# A helical minibinder against Paenibacillus HPr

## The starting design

The starting design was a 67-residue helical minibinder set against the phosphocarrier protein HPr from Paenibacillus. All structures and outcomes here are model predictions, untested by experiment.

Target sequence: MVTEGVTVRCQAGLHTRPAKLFALAAQRFRADITVEFEGRQAKGKSIISLLQLGAPKGSRLWVSAEGEDEREAVRALCELLRGCE

Starting binder sequence: SRREEYEREADRMFVEFIDALDEDPEEAERILRQFRRFYRANRDSKLKRGLNIMERMYEENRRRRRQ

Structure prediction before any mutation:
């Protein structure tokens, strides 16, 4: 299992479009993906689960992946969150 | 498994809803009604949470369009 902390740079936080992009990107990996915010967990491949987090701009999230491609998954997904506007 | 397919279907409908919301609000409303029927048939807590989010997004979009 690999875990990395990341700050949400998205203008309105982890809202509709970034959550969609994150979930769709996560679905391309075989690893099981979890996102944690303020002690709550979301399934990284589920847009409904991600939106329930309600993470605003500047939030510190932890992205975890466990599986064959866990390192690649964490890198890609964290880069996505850093690069969104 | 059937549960995984069910959860994926809910997420797919949600993506279709947000893709439609700004450019085709009538289609978004149709998808919202479809999702509501899906919830009523299954009474799943994930579907309830998804439905609540969709309804808030639809109403917020309506208010923006009226400004």

Binder helix 1 made most of the contacts. Its E7 and D19 formed salt bridges with target K43 and K20, while D11 hydrogen-bonded to target S46 and the backbone of I47 and I48. Binder F14, V15 and I18 lay across target T16, K20, I47, I48 and L51. From helix 2, F35 reached target I48, and helix 3 met target S46, I48, L51 and Q52.

Each variant was made from, and compared with, the best design up to that point, called the parent sequence.

## The rim and the face of helix 1

E23S replaced a helix 1 glutamate that had no lasting contact with HPr. Predicted binding was essentially unchanged, and the parent sequence stayed. The serine made no steady contact either.

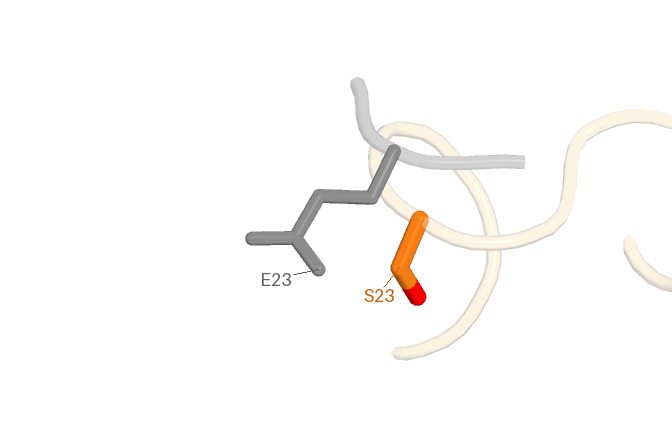
E23S, with no target residue near enough to draw; close-ups show the old side chain in gray, the new in orange and target residues in blue. These views use one predicted model apiece and draw its polar contacts as dashes; the description keeps to bonds found in a majority of the models.

R49A shortened a helix 3 arginine that rested against target Q52. This was a predicted gain, and the variant became the parent sequence. Alanine still touched Q52, suggesting that the long, charged side chain had been an unnecessary burden.

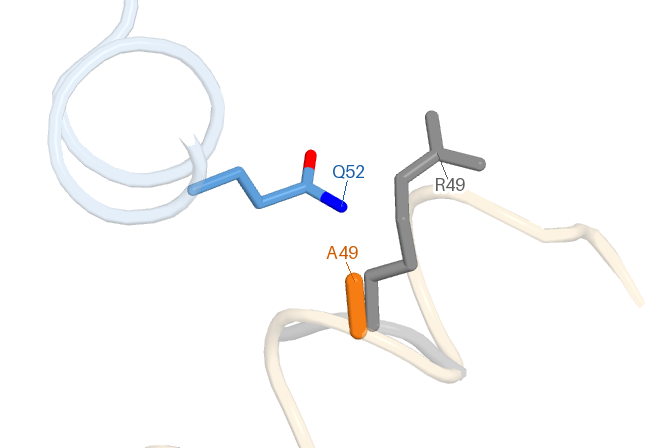
R49A beside target Q52.

F14N+D19E changed the phenylalanine covering target I47, I48 and L51 and the aspartate paired with target K20. The predicted loss was large, and the model could not place the binder reliably. Putting a polar amide on a hydrophobic patch was a plausible cause, though the two mutations were not separated.

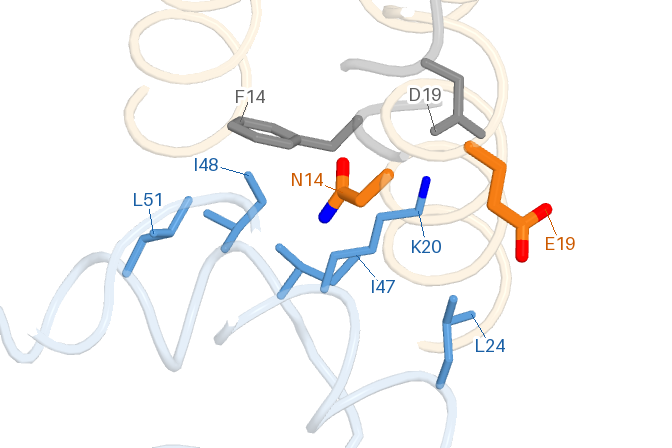
F14N+D19E with target K20, L24, I47, I48 and L51.

D11E lengthened the aspartate bonded to target S46 and the backbone of I47 and I48. The variant was a much poorer predicted binder. Glutamate kept the bonds to S46 and I47 but lost the one to I48, and binder E7 and F35 lost their contacts with target K43 and I48. Backbone NH groups at the start of a helix suit a precisely placed carboxylate, and the extra methylene probably disturbed that fit.

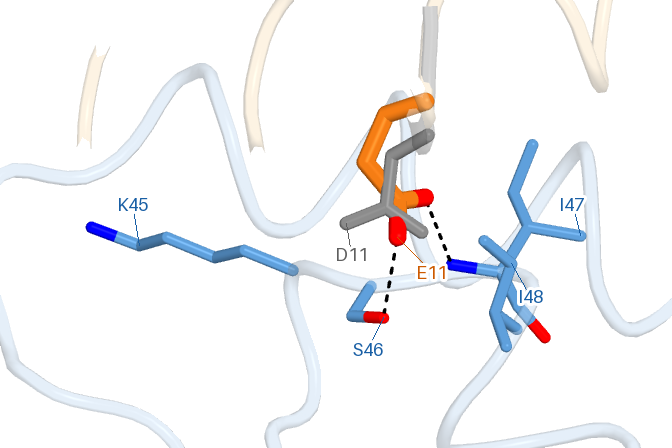
D11E with target K45, S46, I47 and I48.

## Around target K43, K20 and I48

E7Q+K46L altered the glutamate paired with target K43 and the helix 3 lysine that hydrogen-bonded to target S46 and leaned on I48. The result was a better predicted binder, and both mutations were carried forward. Q7 hydrogen-bonded to K43 and L46 packed against I48 and S49, while binder M57 came away from target T16. Leucine may have suited the nonpolar I48 better than lysine, but either mutation could have produced the gain.

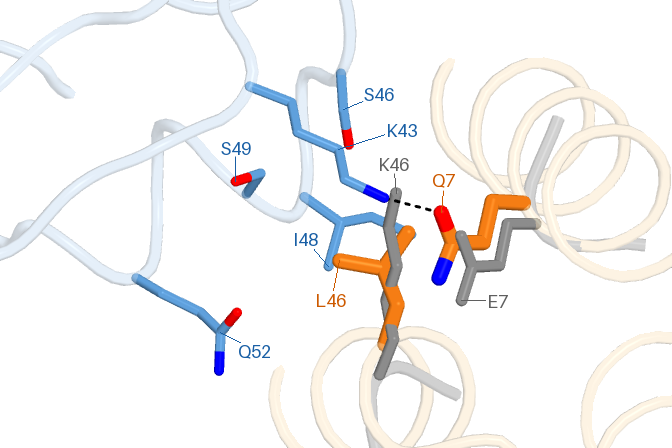
E7Q+K46L with target K43, S46, I48, S49 and Q52.

D19S+A49Q replaced the salt-bridge partner of target K20 and the alanine against target Q52. A large predicted loss followed. Q49 still met Q52, but S19 only grazed K20, and binder V15 lost its packing on target K20 and I47. Without the charge pair, this end of helix 1 may have loosened, although added bulk at 49 could also have contributed.

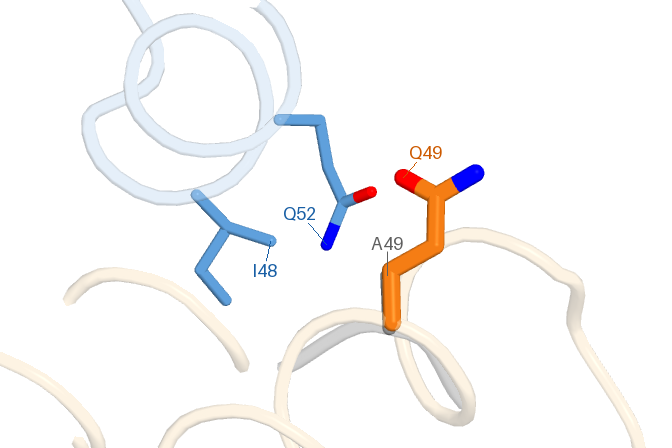
The A49Q mutation with target I48 and Q52.

F14L exchanged the ring spanning target I47, I48 and L51 for a smaller hydrophobic group. It made a far poorer predicted binder. Leucine reached only I47, and binder F35 and L46 lost touch with target I48 and S49, respectively. New contacts from binder Q7 to target S46 and from M57 to T16 did not compensate. The patch seemed to need the breadth of the ring as well as its hydrophobicity.

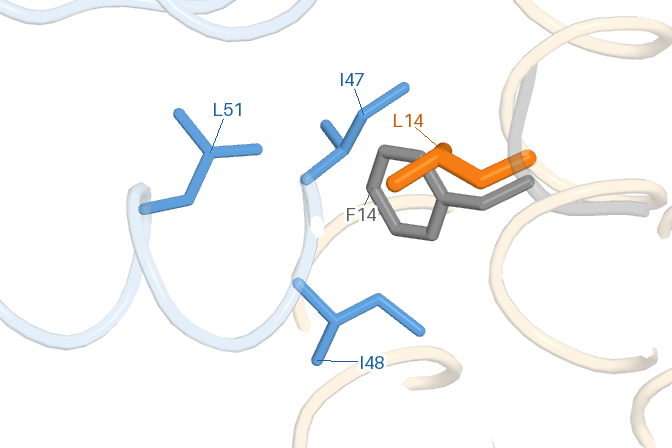
F14L with target I47, I48 and L51.

D11R reversed the charge of the residue bonded to target S46 and the I47 and I48 backbone. The predicted loss was severe, leaving no trustworthy placement. Arginine is long and cannot accept hydrogen bonds from backbone NH groups, so, together with D11E, this pointed to a need for both the length and the chemistry of aspartate.

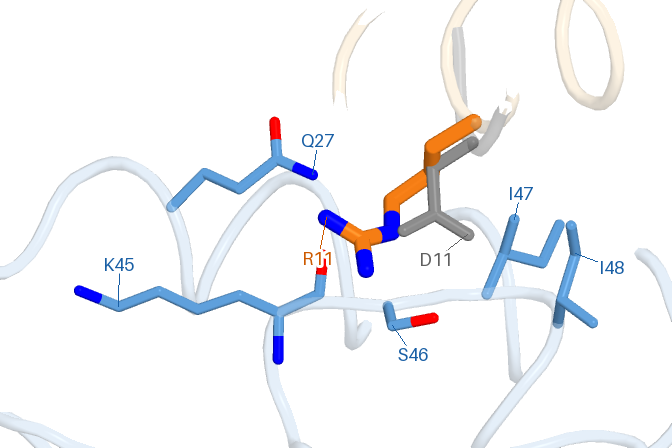
D11R, overlaid on the earlier design's pose, with target Q27, K45, S46, I47 and I48.

F35V shrank the helix 2 phenylalanine that touched target I48. This variant was a much poorer predicted binder. Valine made no steady contact with HPr. The ring may have both bordered I48 and supported the binder's own helix packing.

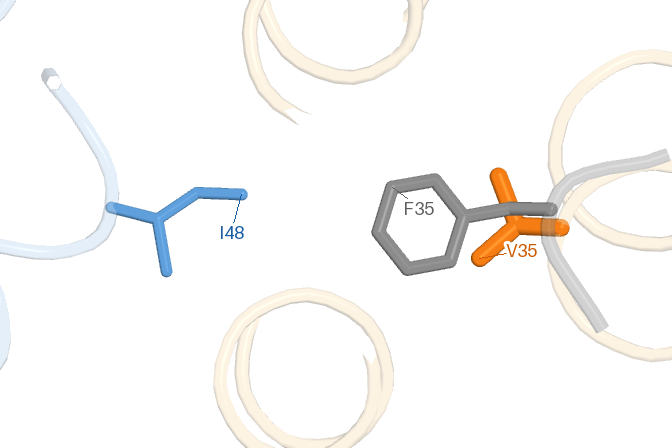
F35V near target I48.

Q7D put an aspartate in place of the glutamine hydrogen-bonded to target K43. The outcome was a large predicted loss, even though D7 formed a salt bridge with K43. The contacts did not explain this. Glutamate and glutamine had both served here, so the shorter reach or weaker helix propensity of aspartate may have mattered.

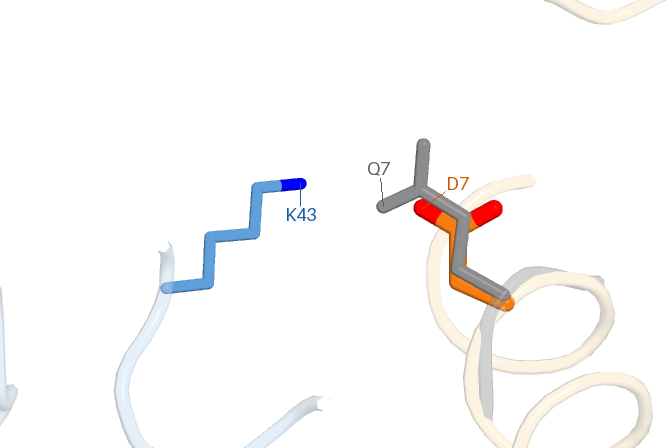
Q7D beside target K43.

## The L51 patch and its flanks

F35Y+I53F changed the ring against target I48 and a helix 3 isoleucine that by then only brushed target L51. The pair brought a predicted gain and entered the parent sequence. Y35 made just slight contact with I48, whereas F53 spread over I48, L51 and Q52. That wider coverage was the likelier source of the gain, though neither mutation was tested alone.

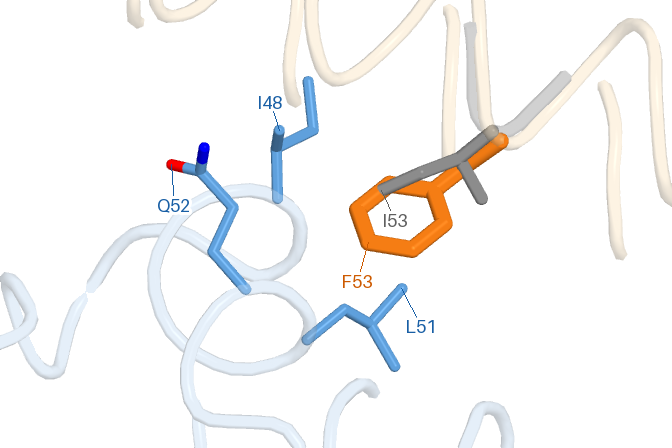
The I53F mutation with target I48, L51 and Q52.

D19W+M57S replaced the partner of target K20 and a helix 3 methionine that skimmed target T16 and L51. The variant was a far poorer predicted binder, with no reliable docking. Tryptophan could not form the salt bridge and serine offered little nonpolar surface, so either might have been responsible.

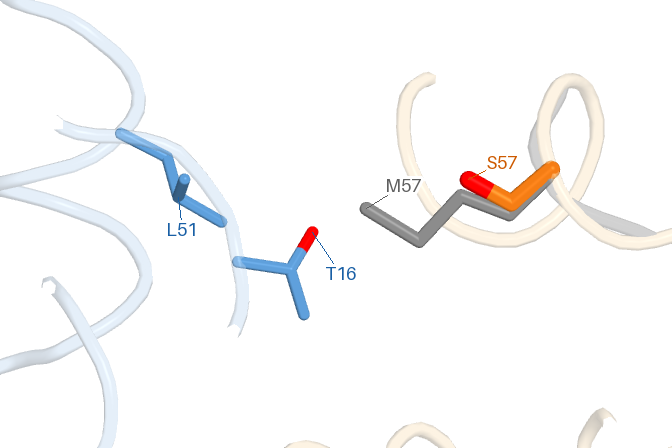
The M57S mutation, overlaid on the earlier design's pose, with target T16 and L51.

Y35K substituted lysine for the tyrosine at the edge of target I48. The predicted loss was large, and the binder's position became uncertain. Since tyrosine had made so little contact, this result and F35V suggested that an aromatic ring here helped shape the binder itself.

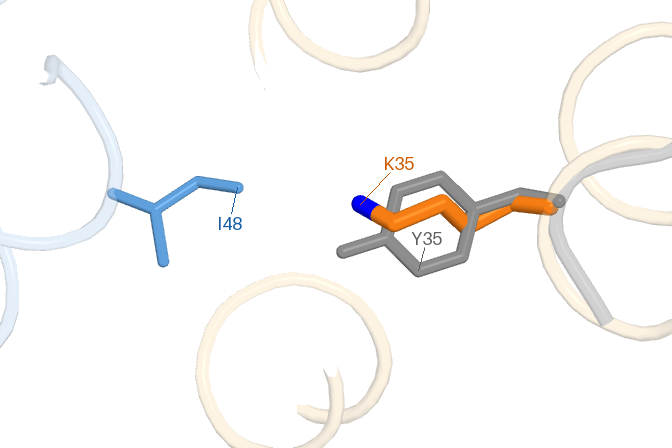
Y35K, overlaid on the earlier design's pose, near target I48.

F14V+I18L changed the ring over target I47, I48 and L51 and the isoleucine against target T16 and K20. This gave a poorer predicted binder. V14 no longer reached L51, and L18 only brushed T16 and I47. Binder D11 gained packing on target I48, but L46 and F53 lost target S49 and Q52, respectively. Thinner coverage at both mutated positions probably contributed.

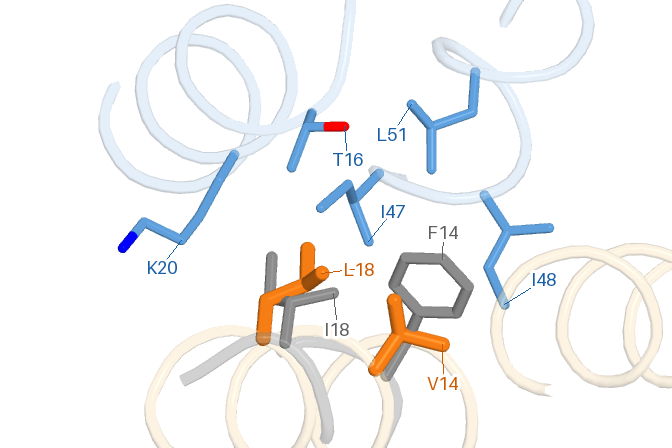
F14V+I18L with target T16, K20, I47, I48 and L51.

I18L+F53L altered the same isoleucine against target T16 and K20, along with the ring over target I48, L51 and Q52. It too was a predicted loss. L18 again made only glancing contacts, and L53 held just L51. Leucine appeared to fill both sites less well, but its cost at each remained unresolved.

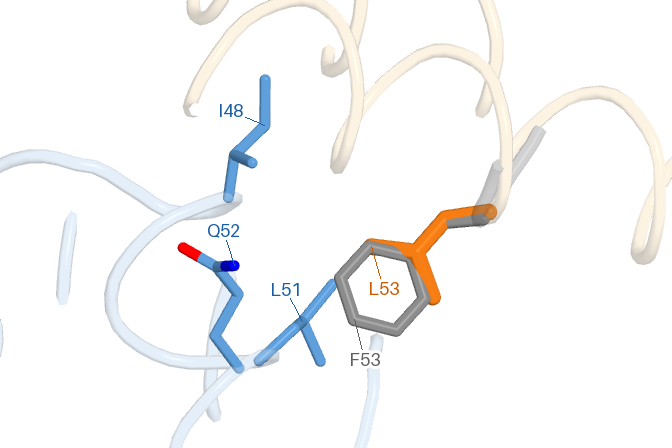
The F53L mutation with target I48, L51 and Q52.

A10G+G50W changed two small residues, in helices 1 and 3, that each lightly touched target I48. A large predicted loss resulted, with no dependable arrangement of the complex. Tryptophan probably lacked room so close to the target, and glycine may have weakened helix 1.

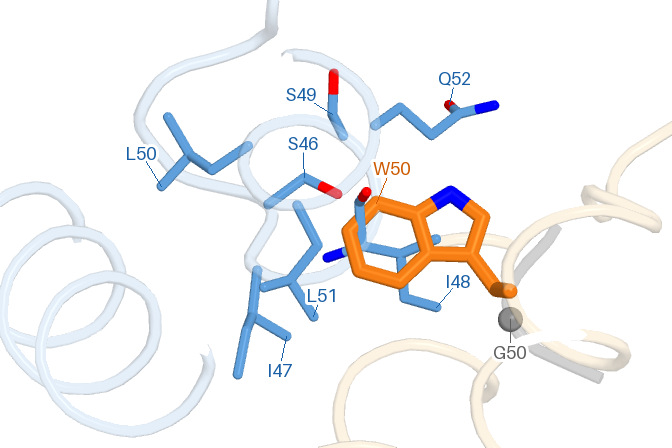
The G50W mutation, overlaid on the earlier design's pose, with target residues S46 through Q52.

## The assembled interface

The best design carried E7Q+F35Y+K46L+R49A+I53F. It was a far better predicted binder than the starting design, and its interface was modelled with confidence.

Final binder sequence: SRREEYQREADRMFVEFIDALDEDPEEAERILRQYRRFYRANRDSLLKAGLNFMERMYEENRRRRRQ

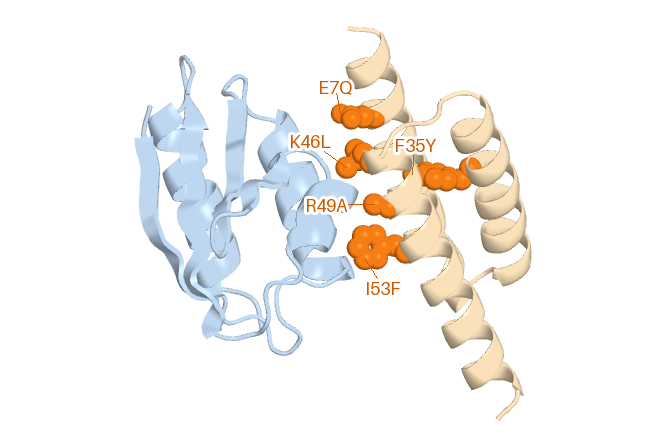
The final complex, with the target in pale blue, the binder in pale orange and side chains that differ from the start as orange spheres.

## What HPr wants from a binder

The predictions favored a short carboxylate, binder D11, against target S46 and the I47 and I48 backbone, with broad hydrophobic cover over target I47, I48 and L51. Binder F14 was central to that cover, and the preferred designs added L46 and F53. Behind them, position 35 favored an aromatic ring.

At the edges, the predictions favored alanine at binder 49 beside target Q52, and glutamine or glutamate at 7 facing target K43. Binder V15, I18 and D19 held the side around target T16 and K20, although I18 and D19 were only changed alongside other residues and V15 was never varied.

The clearest changes to avoid were lengthening D11 or reversing its charge, shrinking F14, removing the ring at 35 and placing aspartate at 7. On the weaker evidence of paired mutations, the predictions also favored keeping the K20 salt bridge and keeping binder position 50 small.